# Nanobody designs against a DUF7661 domain-containing protein

Target, a DUF7661 domain-containing protein from Gammaproteobacteria: MTDNTSVRLDVFGRRITVVQGSDRWQAYYTSGDGKRRPVDGLVIPANRSEAEMIRYVADICHEWASPSHSEVVVLSESGPREEH

Starting nanobody, numbered sequentially along its chain: QVQLVESGGGSVQAGGSLRLSCAASGKISSILNMGWFRQAPGKEREGVAALNVLDGSTYYADSVKGRFTVSLDNAKNTVYLQMNSLKPEDTALYYCAAGRTRLTPTLRLEDYNYWGQGTQVTVSA

Computed backbone of the complex, before any changes:
């Protein structure tokens, strides 16, 4: 069974991908080389909605903000993966 | 997908009040903001009021501050626009919108992903 939801975010200028797993949302730095580097310190229970997860990421990563990168933005991408 | 259905539009004399409702259904768990927009004949659609669904924070266009109030009933997945002290200039087609792009309430059209069909508000002098 594939993960149900994968969300790409621009978090104060840093791009991460957050994937809903069976017991938690897993966050990774978005990379072009295919390797997944986890974002340390982001532990998000799986039962959080997508909206709640995004708010949590913004709160935990608030120190990433700068005058030129002051927002968290949900990026367009393909829908959740349905295969594994 | 998200469906939005507006109601509560109508005709009223200047100084009167109306309350618009917008019922949301579908995959609403990803929605961050609900907003109200309006379009008068010959004008571009403009933002009126927005509300963040998680913390209840709001943002209003200057032209409606103090007269309009946006609120949310989480149990009914319904956002309201209470419009008081209505003016002829408030005459427009009012749209409910839902956005999943920004964390803060926003009046920018491009931050909204789903739109209702609109409800007409007409304010006579």
């Amino acid at each position: 069974m594939t993960d149900n939801t994968s969300v790409r975010l621009d978090v104060f200028g840093r791009r991460i991908t957050v994937v809903q797993g069976s017991d938690r949302w897993q966050a990774y730095y978005t990379s072009g080389d295919g390797k997944r580097r986890p974002v340390d310190g982001l532990v998000i229970p799986a039962n959080r909605s997508e909206a709640e997860m995004i708010r949590y990421v913004a709160d935990i990563c608030h120190e990433w903000a700068s005058p030129s990168h002051s927002e968290v933005v949900v990026l367009s991408e393909s829908g959740p993966r349905e295969e594994h | 997908q998200v469906q939005l259905v507006e109601s509560g539009g109508g005709s009223v004399q200047a100084g009167g009040s109306l309350r618009l409702s917008c019922a949301a259904s579908g995959k609403i768990s990803s929605i961050l903001n609900m907003g109200w927009f309006r379009q008068a004949p010959g004008k571009e659609r403009e933002g009126v009021a927005a509300l963040n669904v998680l913390d209840g924070s709001t943002y209003y266009a200057d032209s409606v501050k103090g007269r309009f109030t946006v609120s949310l009933d989480n149990a009914k997945n319904t956002v309201y626009l209470q419009m008081n002290s209505l003016k002829p200039e408030d005459t427009a087609l009012y749209y409910c919108a839902a956005g999943r792009t920004r964390l803060t309430p926003t009046l920018r059209l491009e931050d909204y992903n789903y739109w209702g069909q609109g409800t007409q508000v007409t304010v006579s002098a």

None of these binders was made or tested; all structures and binding effects are predictions.

## 1. S29L+L103Y

The binder's S29, in CDR1, shared a backbone hydrogen bond with target A51, while L103, in CDR3, rested against target R55 and V72. The double mutant was predicted to impair binding, so the starting design stayed. It could not be placed reliably on the target. Added bulk at either position may have interfered.

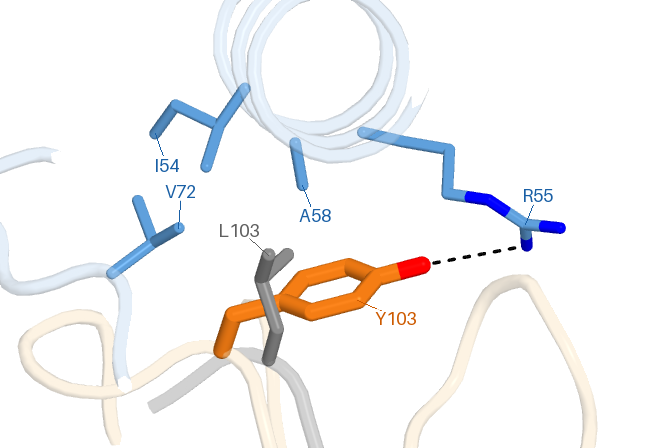
The L103Y edit beside target I54, R55, A58 and V72, with the old side chain gray, the new one orange and target residues blue. Only one of the repeated predictions is pictured each time, with dashes for its possible hydrogen bonds; the description keeps to bonds found in a majority of the models.

## 2. R102S

R102, in CDR3, formed a salt bridge with target E71 and touched V73. Serine was predicted to destabilize the complex severely and was discarded. No dependable binding arrangement emerged, plausibly because serine has neither arginine's charge nor its reach.

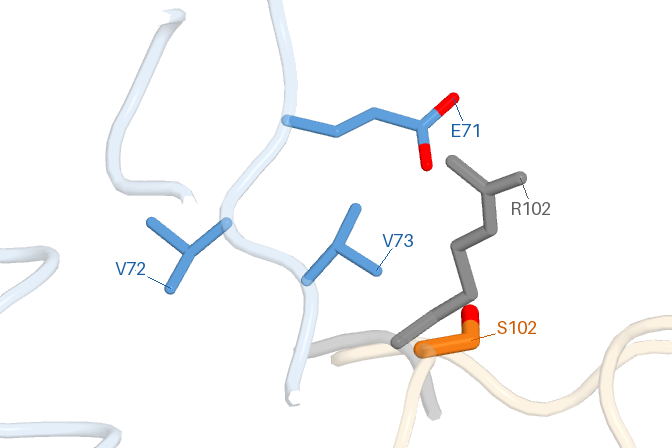
R102S with target E71, V72 and V73.

## 3. S30L+D55S

S30, in CDR1, lay against target E50, and D55, in CDR2, formed a salt bridge with target R55. Together these edits were predicted to impair binding greatly, and neither was kept. The nanobody's position became uncertain. Losing the charge pair or crowding E50 could each have been responsible.

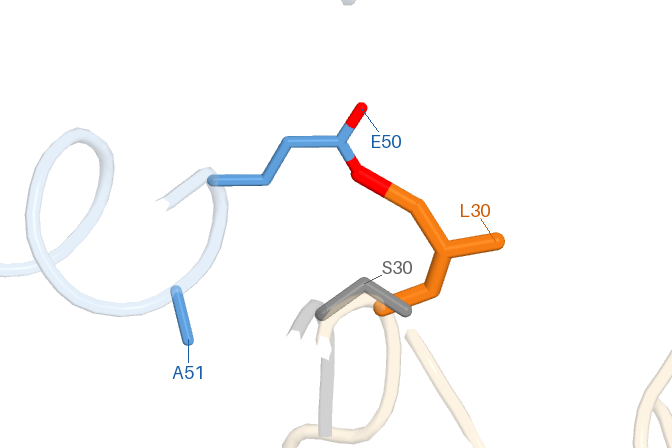
S30L near target E50 and A51.

## 4. T101Y

T101, in CDR3, was hydrogen-bonded backbone to backbone with V74 on a target strand. Tyrosine was predicted to impair binding and was dropped. It preserved the bond and added side-chain contact with V74, so the contacts did not explain the decline.

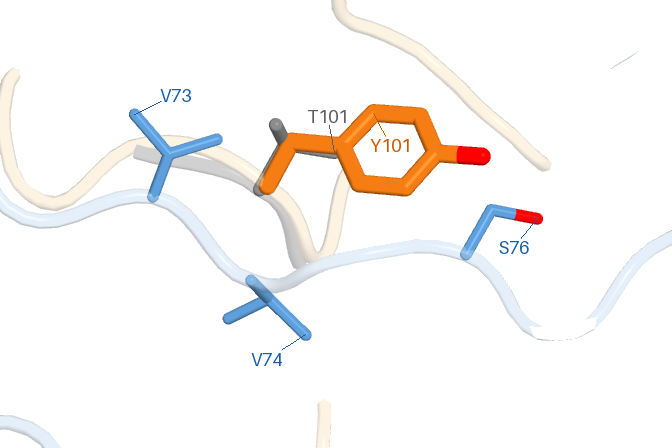
T101Y beside target V73, V74 and S76.

## 5. T101M

Methionine next replaced the threonine whose backbone paired with target V74. This mutant was predicted to destabilize the complex, leaving the starting design ahead. The hydrogen bond again survived. Threonine's branched side chain may have supported an extended backbone better than either replacement.

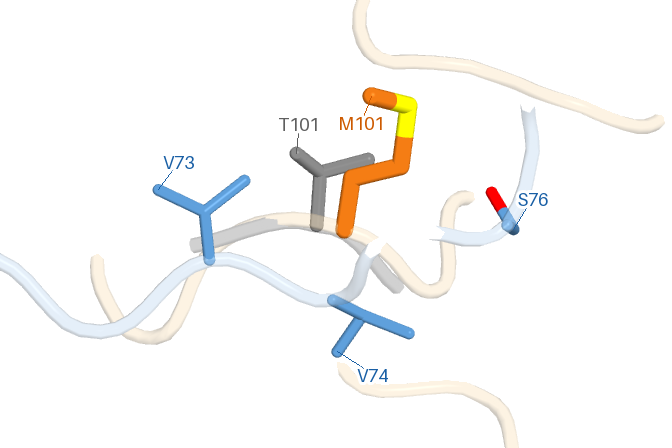
T101M alongside target V73, V74 and S76.

## 6. L103Y

The binder's L103, nestled against target R55 and V72, was now changed alone. Tyrosine was predicted to impair binding, so leucine stayed. Y103 touched target R55 and A58 and made a backbone hydrogen bond with V72, while binder R102 gained contact with target E71. Its side chain no longer rested on V72, suggesting that the ring fitted between helix and strand less well than leucine.

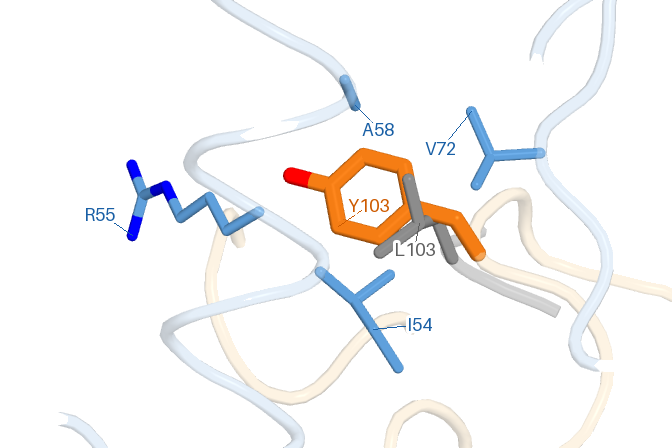
L103Y among target I54, R55, A58 and V72.

## 7. T104R

T104, in CDR3, had no lasting contact with the target. Arginine was predicted to improve binding, and this mutant became the best design so far. R104 hydrogen-bonded to the backbone of target S70 and lay along E71. Its length and positive charge probably let it engage an acidic loop beyond threonine's reach.

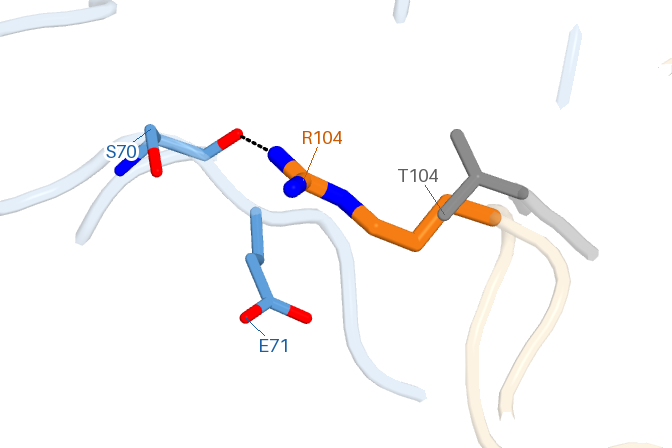
T104R with target S70 and E71.

## 8. S29G

The binder's S29 met target A51 through a backbone hydrogen bond. Glycine was predicted to stabilize the complex and was carried forward with R104. The bond was unchanged and G29 found no new partner. Removing the side chain may have let CDR1 meet the target helix with less strain.

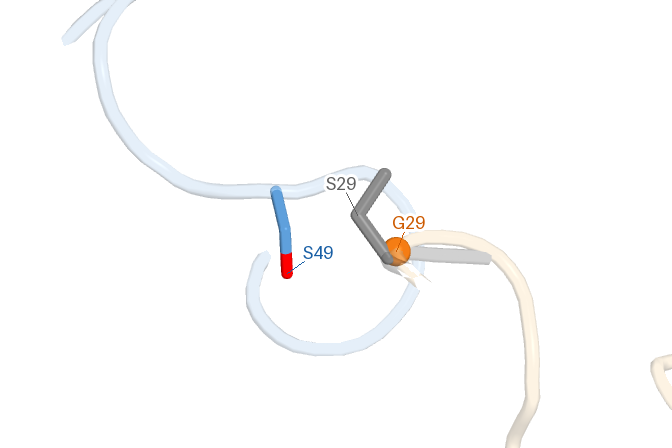
S29G near target S49.

## 9. G29N

Asparagine replaced the newly adopted G29, whose backbone bonded to target A51. The edit was predicted to impair binding, and glycine remained. N29 kept the bond and also touched target S49. Backbone freedom or clearance apparently mattered more here than extra contact.

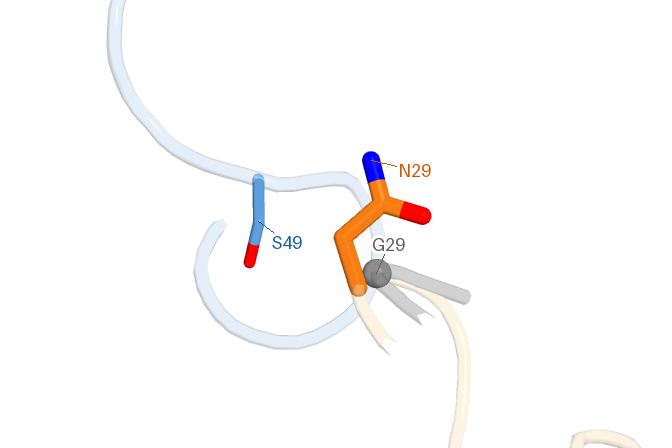
G29N next to target S49.

## 10. L54H

L54, in CDR2, covered A51, E52 and R55 on the target helix. With histidine, the complex was predicted to be strongly destabilized, and the edit was rejected. The model gave no trustworthy placement. A rigid, polar ring was probably a poor match for the methyl and methylene groups that leucine had covered.

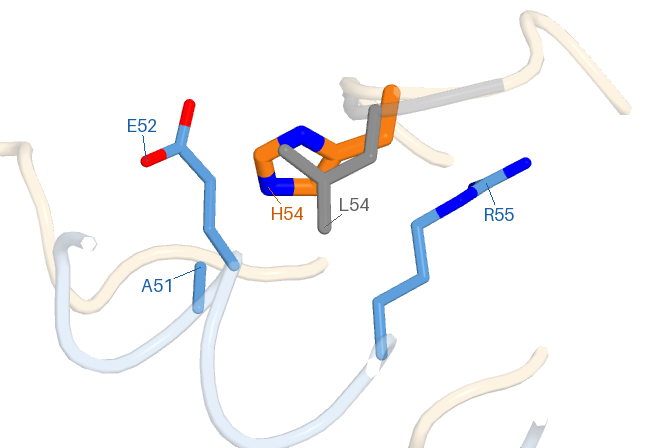
L54H facing target A51, E52 and R55.

## 11. R102M

Methionine replaced the binder's R102, which paired with target E71 and touched V73. This was predicted to impair binding severely, so arginine was retained. M102 touched both residues but could not form the salt bridge, and binder L32 lost contact with target I54. Together with the serine result, this suggested that charge mattered and length alone was insufficient.

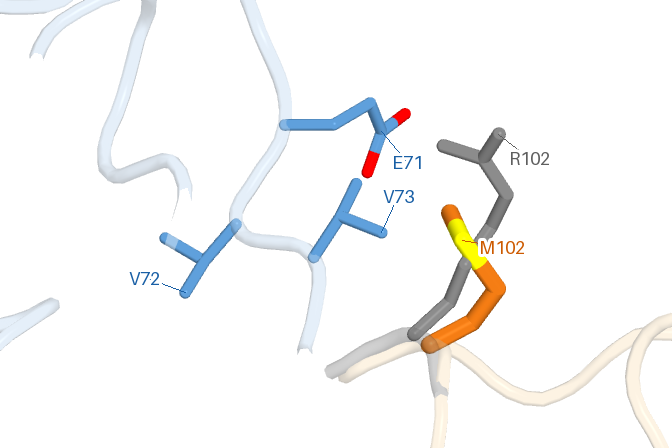
R102M beside target E71, V72 and V73.

## 12. S30A+L32T

In CDR1, S30 touched target E50, and L32 sat against target A51 and I54. The pair was predicted to destabilize the complex greatly and was set aside. The binding geometry was unresolved. Shorter, more polar threonine may have left the hydrophobic patch uncovered, though its effect was not separated from that of S30A.

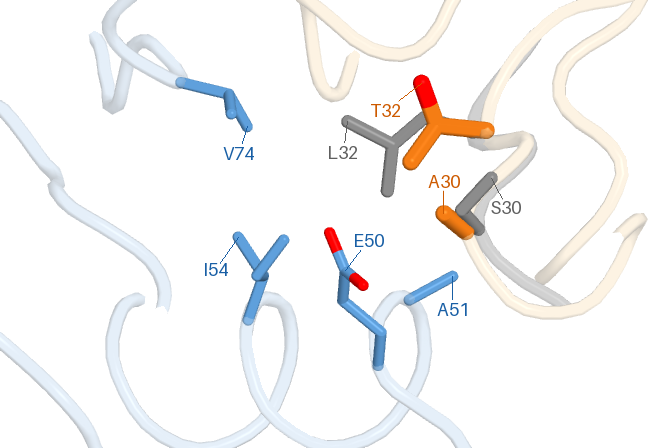
L32T and S30A with target E50, A51, I54 and V74.

## 13. G29N+R104K

The binder's G29 bonded to the backbone of target A51, and R104 by now formed a salt bridge with target E71. Predicted to impair binding, this mutant did not displace the best design so far. N29 kept its bond and again touched target S49. K104 lost the bridge and only grazed target S70, while binder R102 lost contact with target V73. Since G29N was unfavorable alone, lysine's share was unclear.

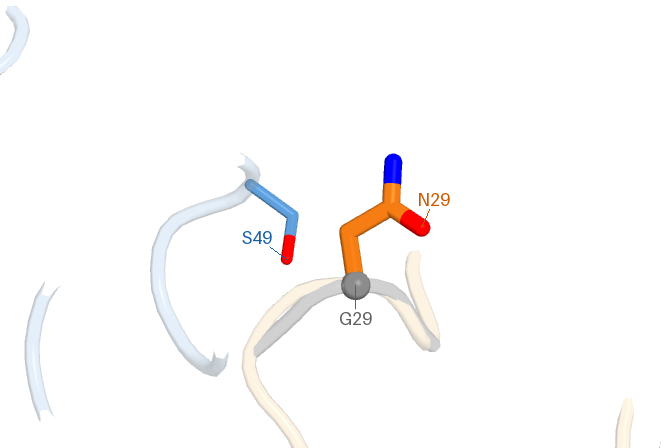
The G29N edit close to target S49.

## 14. S30A+R102K

The binder's S30 adjoined target E50, while R102 bridged to target E71 and touched V73. These edits were predicted to destabilize the complex, and both were dropped. A30 still touched E50, and K102 kept V73 but lost the bridge. Binder L103 gained contact with target I54 as L32 lost it, and L103's backbone bond to target V72, present in the best design so far, disappeared. Lysine may have lacked arginine's geometry, although S30A could also have contributed.

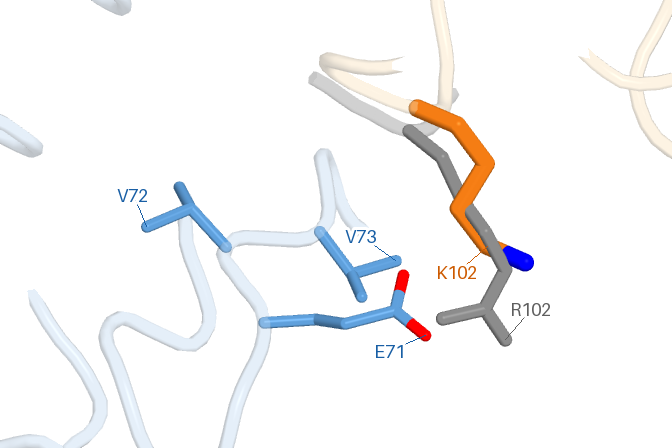
R102K with target E71, V72 and V73.

## 15. I31V+L32F

In CDR1, I31 only brushed target A51, whereas L32 rested on A51 and I54. Together, the edits were predicted to impair binding sharply, and neither was adopted. V31 remained peripheral, and F32 kept leucine's partners while reaching target V74. However, binder R102 lost target V73, and L103 lost its backbone bond to target V72. The ring may have nudged CDR3 off the strand, but I31V could not be excluded.

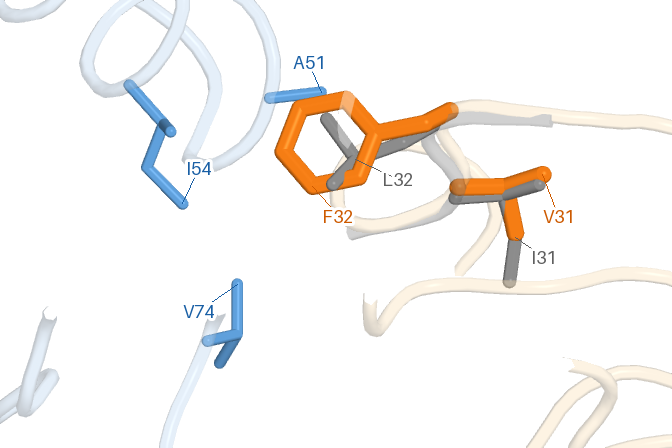
L32F and I31V near target A51, I54 and V74.

## 16. V53T+L54V

In CDR2, V53 made no consistent target contact, and L54 covered target A51, E52 and R55. The combination was predicted to improve binding, and both edits were kept. T53 lightly touched A51 and V54 retained leucine's partners, although binder R102 lost contact with target V73. Compact valine may have fitted the helix better, but the contacts offered no clear explanation and neither edit was tried alone.

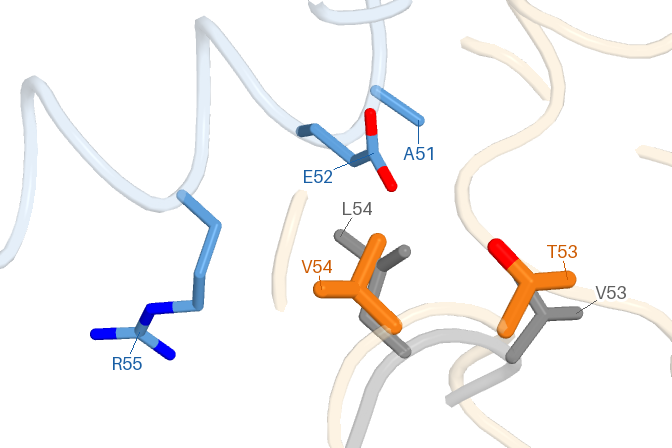
L54V and V53T facing target A51, E52 and R55.

## What the predictions favor

The best design overall combined S29G, V53T, L54V and T104R. It had a confidently modelled interface and was predicted to bind far better than the start.

Final nanobody: QVQLVESGGGSVQAGGSLRLSCAASGKIGSILNMGWFRQAPGKEREGVAALNTVDGSTYYADSVKGRFTVSLDNAKNTVYLQMNSLKPEDTALYYCAAGRTRLRPTLRLEDYNYWGQGTQVTVSA

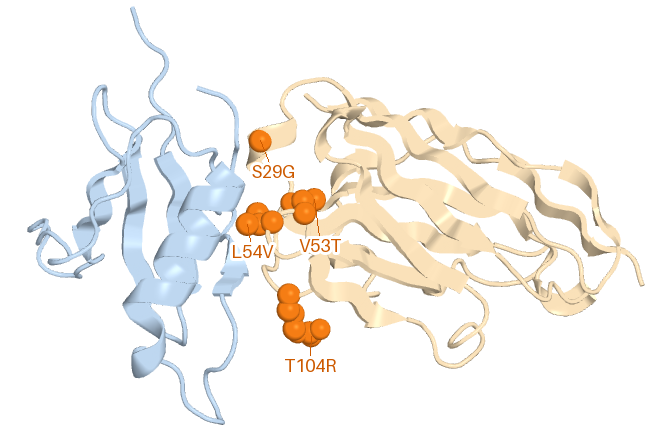
The final complex, with the target pale blue, the binder pale orange and side chains changed from the start as orange spheres.

Against the target helix, the predictions favor glycine at binder position 29, bonding to the backbone of target E50 and A51, with S30 alongside. They favor aliphatic side chains at 32 and 54, with leucine covering target A51 and I54, and valine covering A51, E52 and R55. Along the target strand, they favor threonine at 101 and leucine at 103, whose backbones bond to V74 and V72.

Complementary charges complete the modelled interface. Binder R102 and R104 pair with target E71, and arginine at 102 has the strongest support. Binder R100 pairs with target E50 and binder D55 with target R55, though R100 was never edited and D55 never alone.

The predictions argue against uncharged residues at 102, asparagine at 29, histidine at 54, tyrosine or methionine at 101, and tyrosine at 103. Lysine at 102 or 104 and replacements at 30 or 32 fared poorly too, but were tried only in combinations. Extra contact alone was an unreliable guide to predicted binding.